Substitutions in a minibinder against a Lentzea acyl carrier protein

The target is an acyl carrier protein from Lentzea.

Target sequence: MTTVPPPASDTVLAAVSESLLELLGLTELHPETELVDSGVLSSLAMVGLIAKLERRFDIRIGKDDLELTNFRTPLAITRLVSAKTAATSAG

Starting minibinder: NNNLSGLSPEERAKKFAKEYLKVDKKLIKAIKEGDEKKIEKAGDEMIKILVKYGFSEESGKAIYNLVYRFHPYKIKLQ

This is the structural model for those sequences.
Amino acid sequence: MTTVPPPASDTVLAAVSESLLELLGLTELHPETELVDSGVLSSLAMVGLIAKLERRFDIRIGKDDLELTNFRTPLAITRLVSAKTAATSAG
Amino acid sequence: NNNLSGLSPEERAKKFAKEYLKVDKKLIKAIKEGDEKKIEKAGDEMIKILVKYGFSEESGKAIYNLVYRFHPYKIKLQ
Repeated sequence: MTTVPPPASDTVLAAVSESLLELLGLTELHPETELVDSGVLSSLAMVGLIAKLERRFDIRIGKDDLELTNFRTPLAITRLVSAKTAATSAG
Repeated sequence: NNNLSGLSPEERAKKFAKEYLKVDKKLIKAIKEGDEKKIEKAGDEMIKILVKYGFSEESGKAIYNLVYRFHPYKIKLQ
């Protein structure tokens, strides 16, 4: 009804997926791919990802965000980032 | 830090990976041995590396706990 900004999760999913593809050297990645138990996202790569996400989205991923459930899949990461960027833009 | 600021992103990533993996080996060994003092010491070293490369101390501690307390990587240490 009123103007609707672009869906934050769609834009964020694309950016998260791009970041993961670059970090992992992959050409495609399903949003529900298990990253942690599969070994696709090593602990070293996870640390690099966190830094990459903070810089790209100008967010802080802190203690309360650093839980395994938030990093299991590209979609989970997207939901975390979307929540943090949406909170910033809600004003 | 001049040492990091003069590096390309690729060089910085390689340097970080070297430092990280060195301490990761210490942590894995200490965990296998069940040596709580060595685990705590190597954990502190890991947090220092994370802070050196741009994380806050709080975030560094949280990452350490995520990787070594709740992460399947602990399962691979068996």

All structures and binding outcomes described here came from a predictive model, and none was measured.

Trial 1 changed binder phenylalanine 16 to aspartate, with the starting design as the reference. Phe16, in the first helix, rested against the target's Leu44 and Val47. The substitution was predicted to be strongly deleterious. The model could no longer place the binder reliably, probably because a short, charged side chain could not replace a large ring against two nonpolar residues.

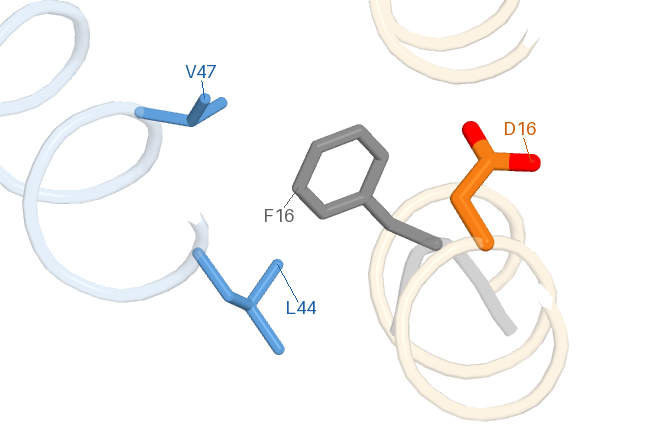
Phenylalanine 16 to aspartate, with the old side chain in gray, the new one in orange, and target Leu44 and Val47 in blue. These views use one predicted model apiece and draw its polar contacts as dashes; only those that persist from model to model count as bonds in the text.

Trial 2 changed phenylalanine 16 to tyrosine, adding a hydroxyl to the ring that met target Leu44 and Val47. Predicted affinity fell sharply, and no dependable binding arrangement emerged. Aromatic character alone was evidently not enough. The hydroxyl may have lacked room or a polar partner.

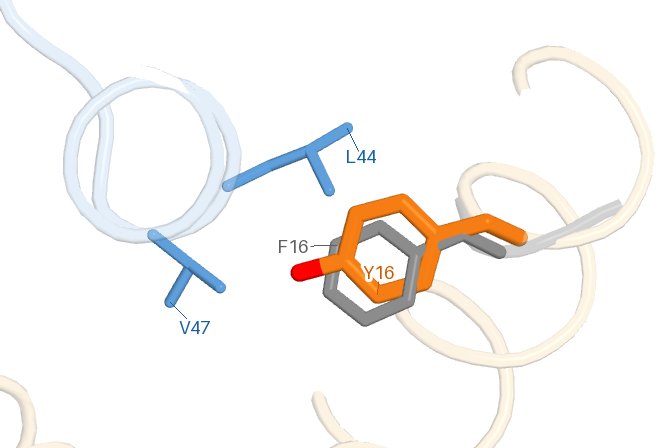
Phenylalanine 16 to tyrosine, with target Leu44 and Val47.

In trial 3, leucine 21 went to phenylalanine. Leu21 was another first-helix residue in contact with target Leu44. Predicted binding was greatly reduced, and the binder's placement became uncertain. Both side chains are hydrophobic, so the likely problem was fitting a broad, rigid ring into space shaped for leucine.

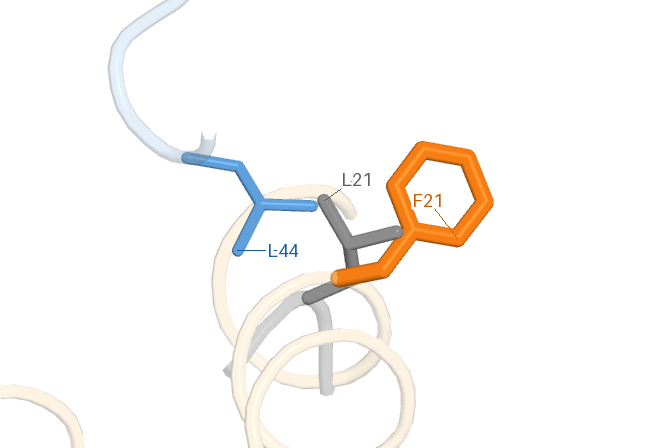
Leucine 21 to phenylalanine, with target Leu44.

Trial 4 changed phenylalanine 55 to leucine, in the loop before the binder's third helix. Phe55 covered Val47, Ile50 and Ala51 on a helical stretch of the target. This was predicted to be damaging. Leu55 only grazed Ala51, and the binder settled differently. Its Arg69 gained a salt bridge to target Glu67 and its Phe70 reached Val36 and Ser43, while its Glu58, His71 and Tyr73 lost contacts. Leucine probably covered too little of the nonpolar patch.

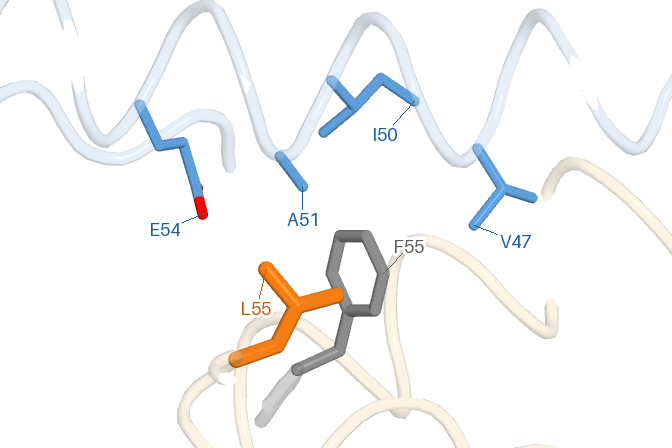
Phenylalanine 55 to leucine, with target Val47, Ile50, Ala51 and Glu54.

Trial 5 changed glutamate 58 to aspartate in the third helix, where Glu58 lay against target Lys63. The substitution was predicted to be neutral and was not kept. Asp58 retained the charge but hardly reached the lysine, suggesting that close contact there contributed little.

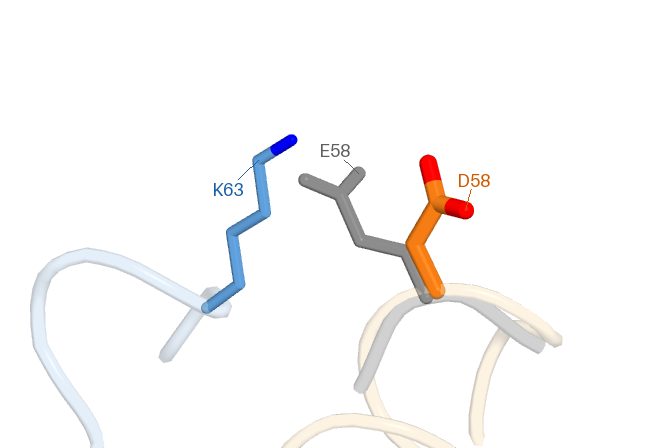
Glutamate 58 to aspartate, with target Lys63.

Trial 6 took phenylalanine 16 to valine, replacing the ring that contacted target Leu44 and Val47. The change was predicted to be severely damaging and yielded no trustworthy complex. Valine is nonpolar but much shorter, and its branching suits helices poorly. Together with aspartate and tyrosine, it suggested a site that needed both the size and the nonpolar character of phenylalanine.

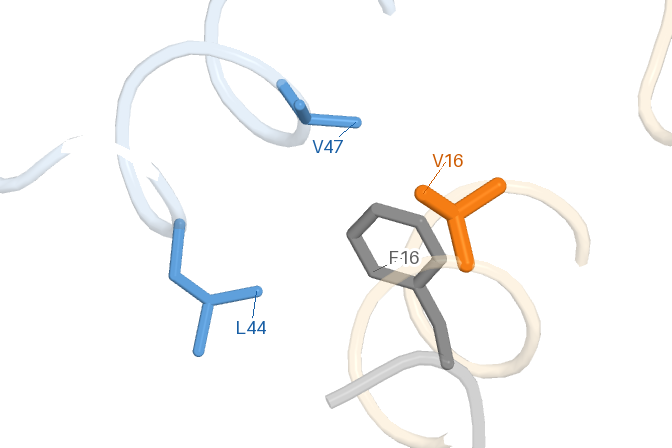
Phenylalanine 16 to valine, with target Leu44 and Val47.

Trial 7 changed tyrosine 64 to glutamine. Tyr64 sat in the third helix and had no consistent contact with the target. Predicted affinity rose, and this variant became the reference. Gln64 did not engage the target either, but the binder repositioned. Its Phe70 gained contacts with target Val36, Ser42 and Ser43, while its Leu50, Phe55 and Glu58 came away from Val47, Ile50 and Lys63, respectively. The effect was presumably indirect, perhaps through how the binder's helices fitted together. The new contacts were an incomplete explanation, since Phe70 had gained similar ones in trial 4.

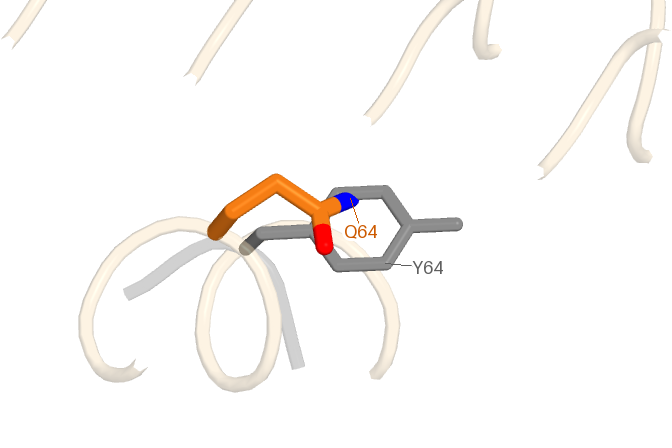
Tyrosine 64 to glutamine, with no target residue near enough to be drawn.

In trial 8, serine 59 went to alanine, at another third-helix position without persistent target contact. Predicted binding was essentially unchanged, so the reference kept its serine. Ala59 formed no lasting contact either. Alanine generally favors helices, but any such benefit did not show here.

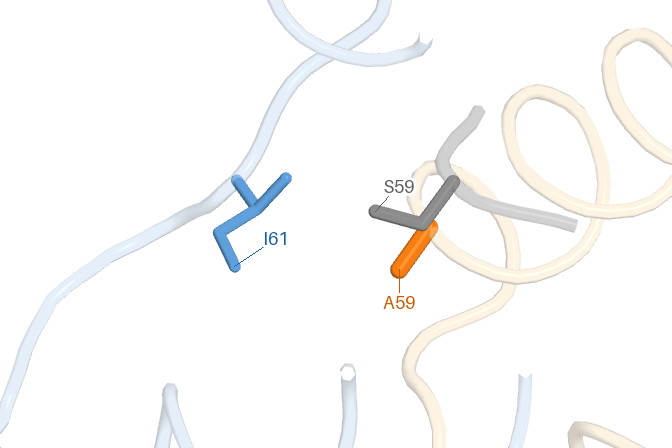
Serine 59 to alanine, with target Ile61.

Trial 9 changed phenylalanine 55 to methionine. In the current reference, this loop residue lay over target Val47 and Ala51. Predicted affinity dropped steeply, and the model found no convincing placement for the binder. A slender, flexible chain probably could not reproduce the fit of the flat ring, in keeping with the leucine result.

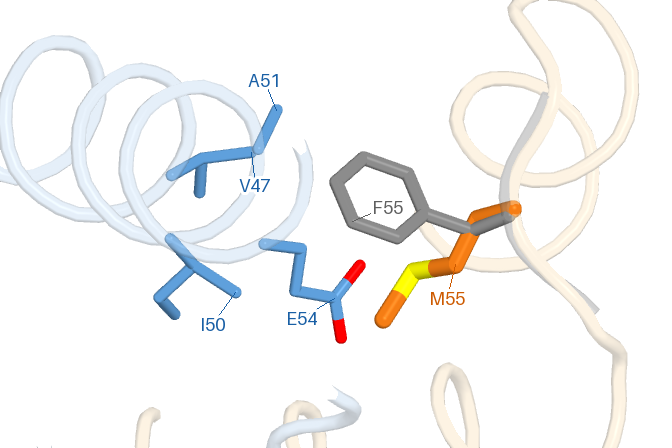
Phenylalanine 55 to methionine, laid onto the earlier design's pose, with target Val47, Ile50, Ala51 and Glu54.

Trial 10 changed the binder's leucine 66 to valine. This third-helix residue touched target Met46, Glu67, Leu68 and Phe71, as well as the target's own Leu66. The substitution was predicted to be highly deleterious, leaving the binding geometry unresolved. Valine was probably too short to fill this largely hydrophobic site, and it may also have weakened the helix.

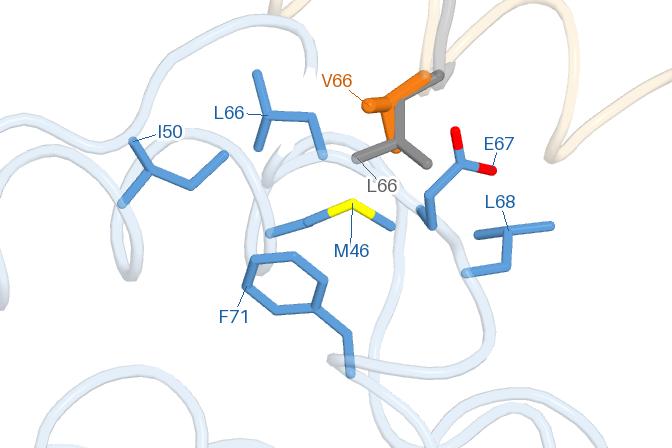
Binder leucine 66 to valine, with target Met46, Ile50, Leu66, Glu67, Leu68 and Phe71.

Trial 11 changed aspartate 24 to glutamate in the first helix, where Asp24 just brushed target Ser43. Predicted binding was reduced, and the aspartate stayed. Glu24 did form a hydrogen bond to Ser43, so the contacts did not explain the loss. Possibly the longer side chain fitted less comfortably, at a cost that the bond did not repay.

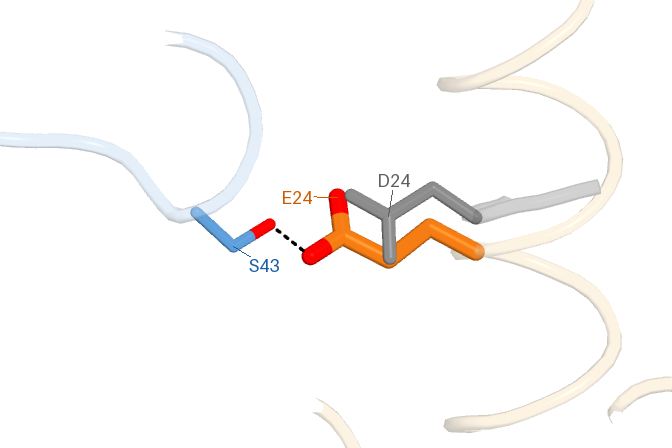
Aspartate 24 to glutamate, with target Ser43.

Trial 12 took the binder's leucine 66 to phenylalanine, at the site formed by target Met46, Leu66, Glu67, Leu68 and Phe71. This was predicted to be beneficial and was carried forward alongside Gln64. Phe66 contacted target Leu66, Glu67 and Phe71, though not Met46 or Leu68. Elsewhere, binder Leu50 regained Val47, and binder Val67 met Ser43 and Met46, while Phe70 withdrew from Ser42, Ser43 and Met46. Given the valine result, the site appeared to reward hydrophobic bulk, perhaps helped by having an aromatic ring next to target Phe71.

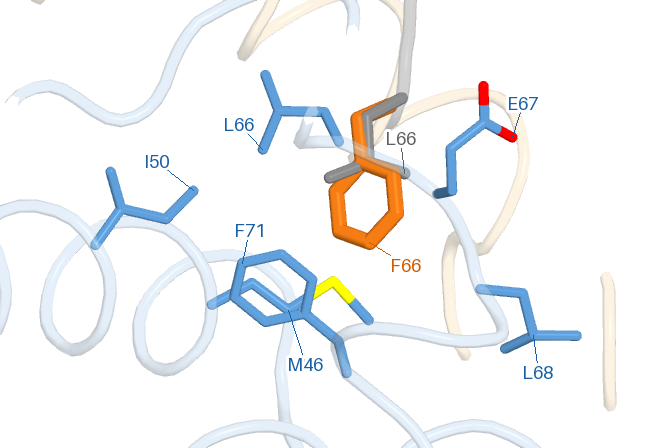
Binder leucine 66 to phenylalanine, with target Met46, Ile50, Leu66, Glu67, Leu68 and Phe71.

In trial 13, aspartate 24 went to serine. Asp24 still had only a glancing contact with target Ser43. Predicted affinity fell a long way, and no reliable complex was obtained. So faint a contact did not account for so large an effect. With glutamate also disfavored, the site may have required a carboxylate at aspartate's particular reach, whether for the interface or for the binder's own fold.

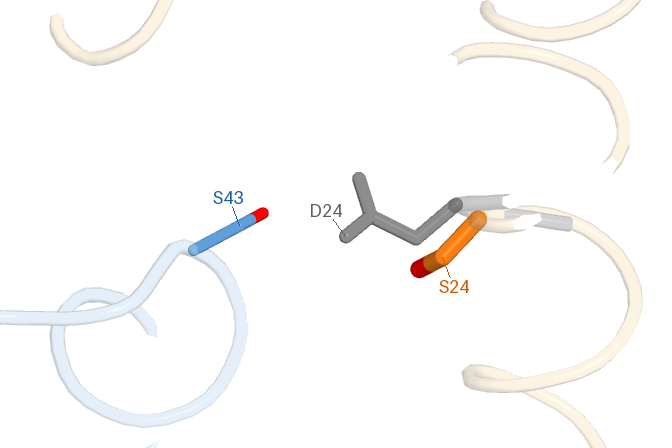
Aspartate 24 to serine, laid onto the earlier design's pose, with target Ser43.

Trial 14 repeated phenylalanine 16 to valine, now in the reference carrying Gln64 and Phe66. Phe16 still contacted target Leu44 and Val47. The substitution was again predicted to be strongly deleterious, with the binder's position poorly defined. The gains made in the third helix apparently could not compensate for losing this ring.

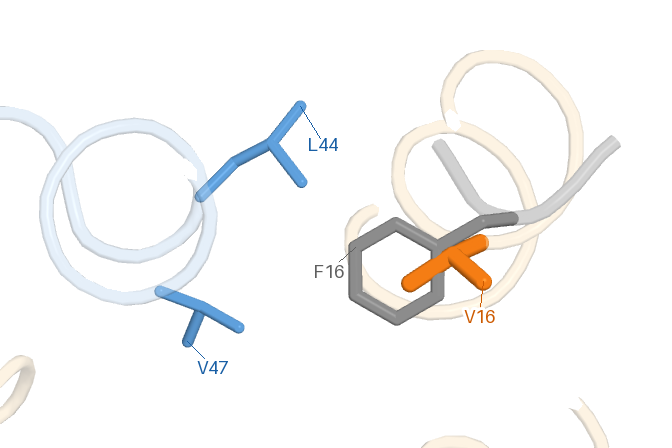
Phenylalanine 16 to valine, laid onto the earlier design's pose, with target Leu44 and Val47.

Trial 15 changed phenylalanine 70 to leucine in the third helix, where Phe70 leaned on target Val36 and Leu68. The change was predicted to be advantageous, and the variant became the reference. Leu70 itself only skimmed Val36, Met46 and Leu68. However, binder Phe66 added contacts with Met46 and Leu68, and binder Arg69 formed a hydrogen bond to the backbone of target Leu66. Binder Leu50 and Val67 lost the contacts gained in trial 12. Positions 66 and 70 lie one helical turn apart, so the smaller residue may have let the Phe66 ring seat more fully.

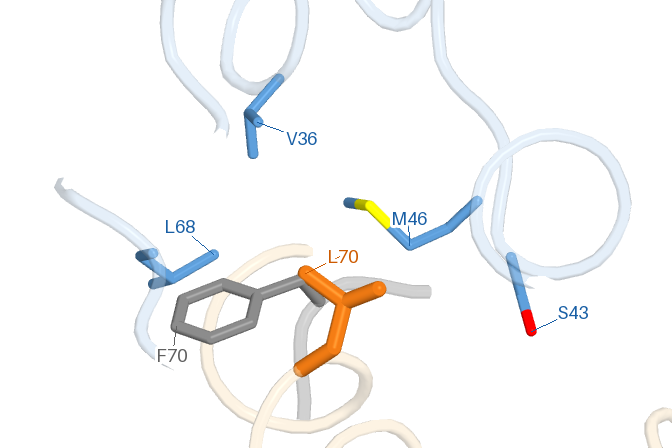
Phenylalanine 70 to leucine, with target Val36, Ser43, Met46 and Leu68.

Trial 16 changed phenylalanine 55 to tryptophan, enlarging the loop residue over target Val47 and Ala51. Predicted affinity fell, and the substitution was dropped. Trp55 kept both contacts and added a hydrogen bond to target Glu54. Elsewhere, binder Asp24 lost the hydrogen bond it had by then formed to Ser43, and binder Tyr73 lost its hydrogen bond and close contact with Asp37. The larger ring may have nudged the binder away from these partners. Phenylalanine thus seemed a better fit than either aliphatic replacement or the bigger aromatic.

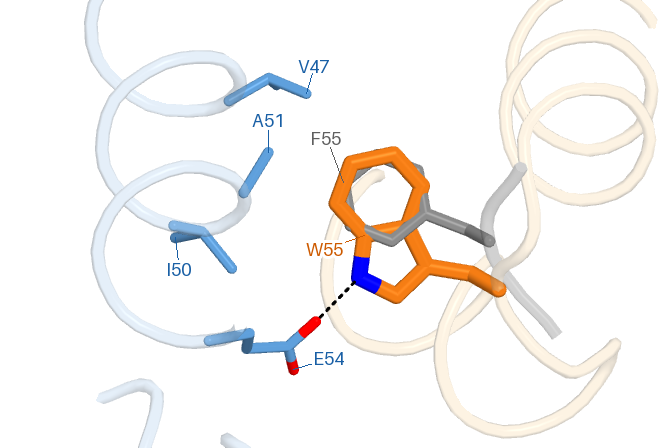
Phenylalanine 55 to tryptophan, with target Val47, Ile50, Ala51 and Glu54.

In trial 17, asparagine 65 went to alanine. Asn65, in the third helix, had no regular partner on the target. The substitution was predicted to be tolerated, without a clear gain, and was not adopted. Ala65 also stayed off the target. The salt bridge between binder Arg69 and target Glu67 disappeared, which suggested that this pairing was dispensable.

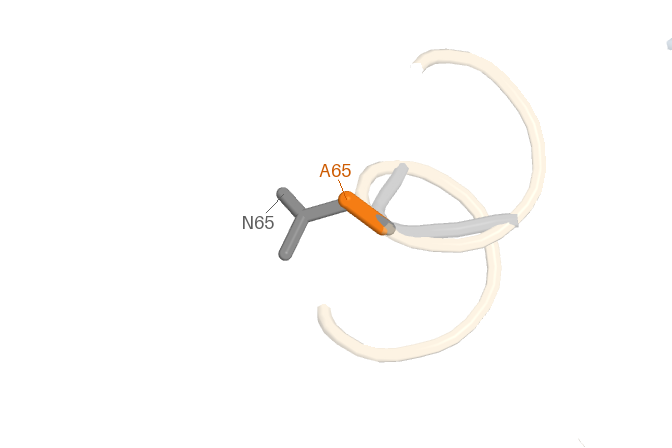
Asparagine 65 to alanine, with no target residue near enough to be drawn.

Trial 18 changed isoleucine 63 to arginine. Ile63, in the third helix, sat against target Ile50. Predicted binding was drastically reduced, and the model gave no credible docked arrangement. The likely cause was forcing a long, charged side chain into a hydrophobic contact, where it would have to shed water.

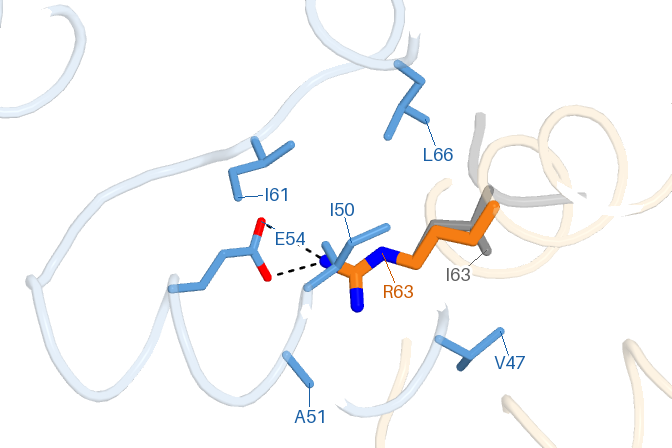
Isoleucine 63 to arginine, with target Val47, Ile50, Ala51, Glu54, Ile61 and Leu66.

The best design overall was the reference established in trial 15, combining tyrosine 64 to glutamine, leucine 66 to phenylalanine and phenylalanine 70 to leucine. Its predicted binding was much improved over the starting design, and its interface was modelled with confidence.

Final sequence: NNNLSGLSPEERAKKFAKEYLKVDKKLIKAIKEGDEKKIEKAGDEMIKILVKYGFSEESGKAIQNFVYRLHPYKIKLQ

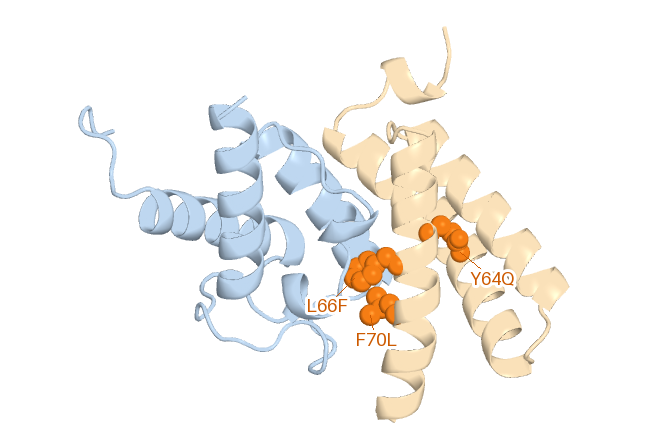
The whole final complex, with the target in pale blue, the binder in pale orange, and side chains that differ from the start as orange spheres.

For this target, the predictions favored closely fitted nonpolar side chains in two regions. One was the helical surface of target Leu44, Val47, Ile50 and Ala51. It was best served by binder Phe16 against Leu44 and Val47, Leu21 against Leu44, Phe55 over Val47 and Ala51, and Ile63 against Ile50. The other was the site formed by target Met46, Leu66, Glu67, Leu68 and Phe71. It favored a large aromatic at binder position 66, with the smaller leucine beside it at 70. Away from direct contact, glutamine was preferred to tyrosine at binder position 64.

Among the polar contacts, the predictions favored aspartate at binder position 24, hydrogen bonded to target Ser43. The final model also had hydrogen bonds from binder Tyr20 to Ser43, Tyr73 to Asp37 and Arg72, and Arg69 and Lys74 to the target backbone, although those binder residues were never substituted. The conservative changes at binder positions 58, 59 and 65 made little predicted difference.

The predictions argued against putting charge into the hydrophobic contacts at binder positions 16 and 63, shrinking the side chains at 16, 55 or 66, and adding bulk at 16, 21 or 55. They also argued against choosing a residue just for a new hydrogen bond, since Glu24 and Trp55 each made one and both lowered predicted affinity.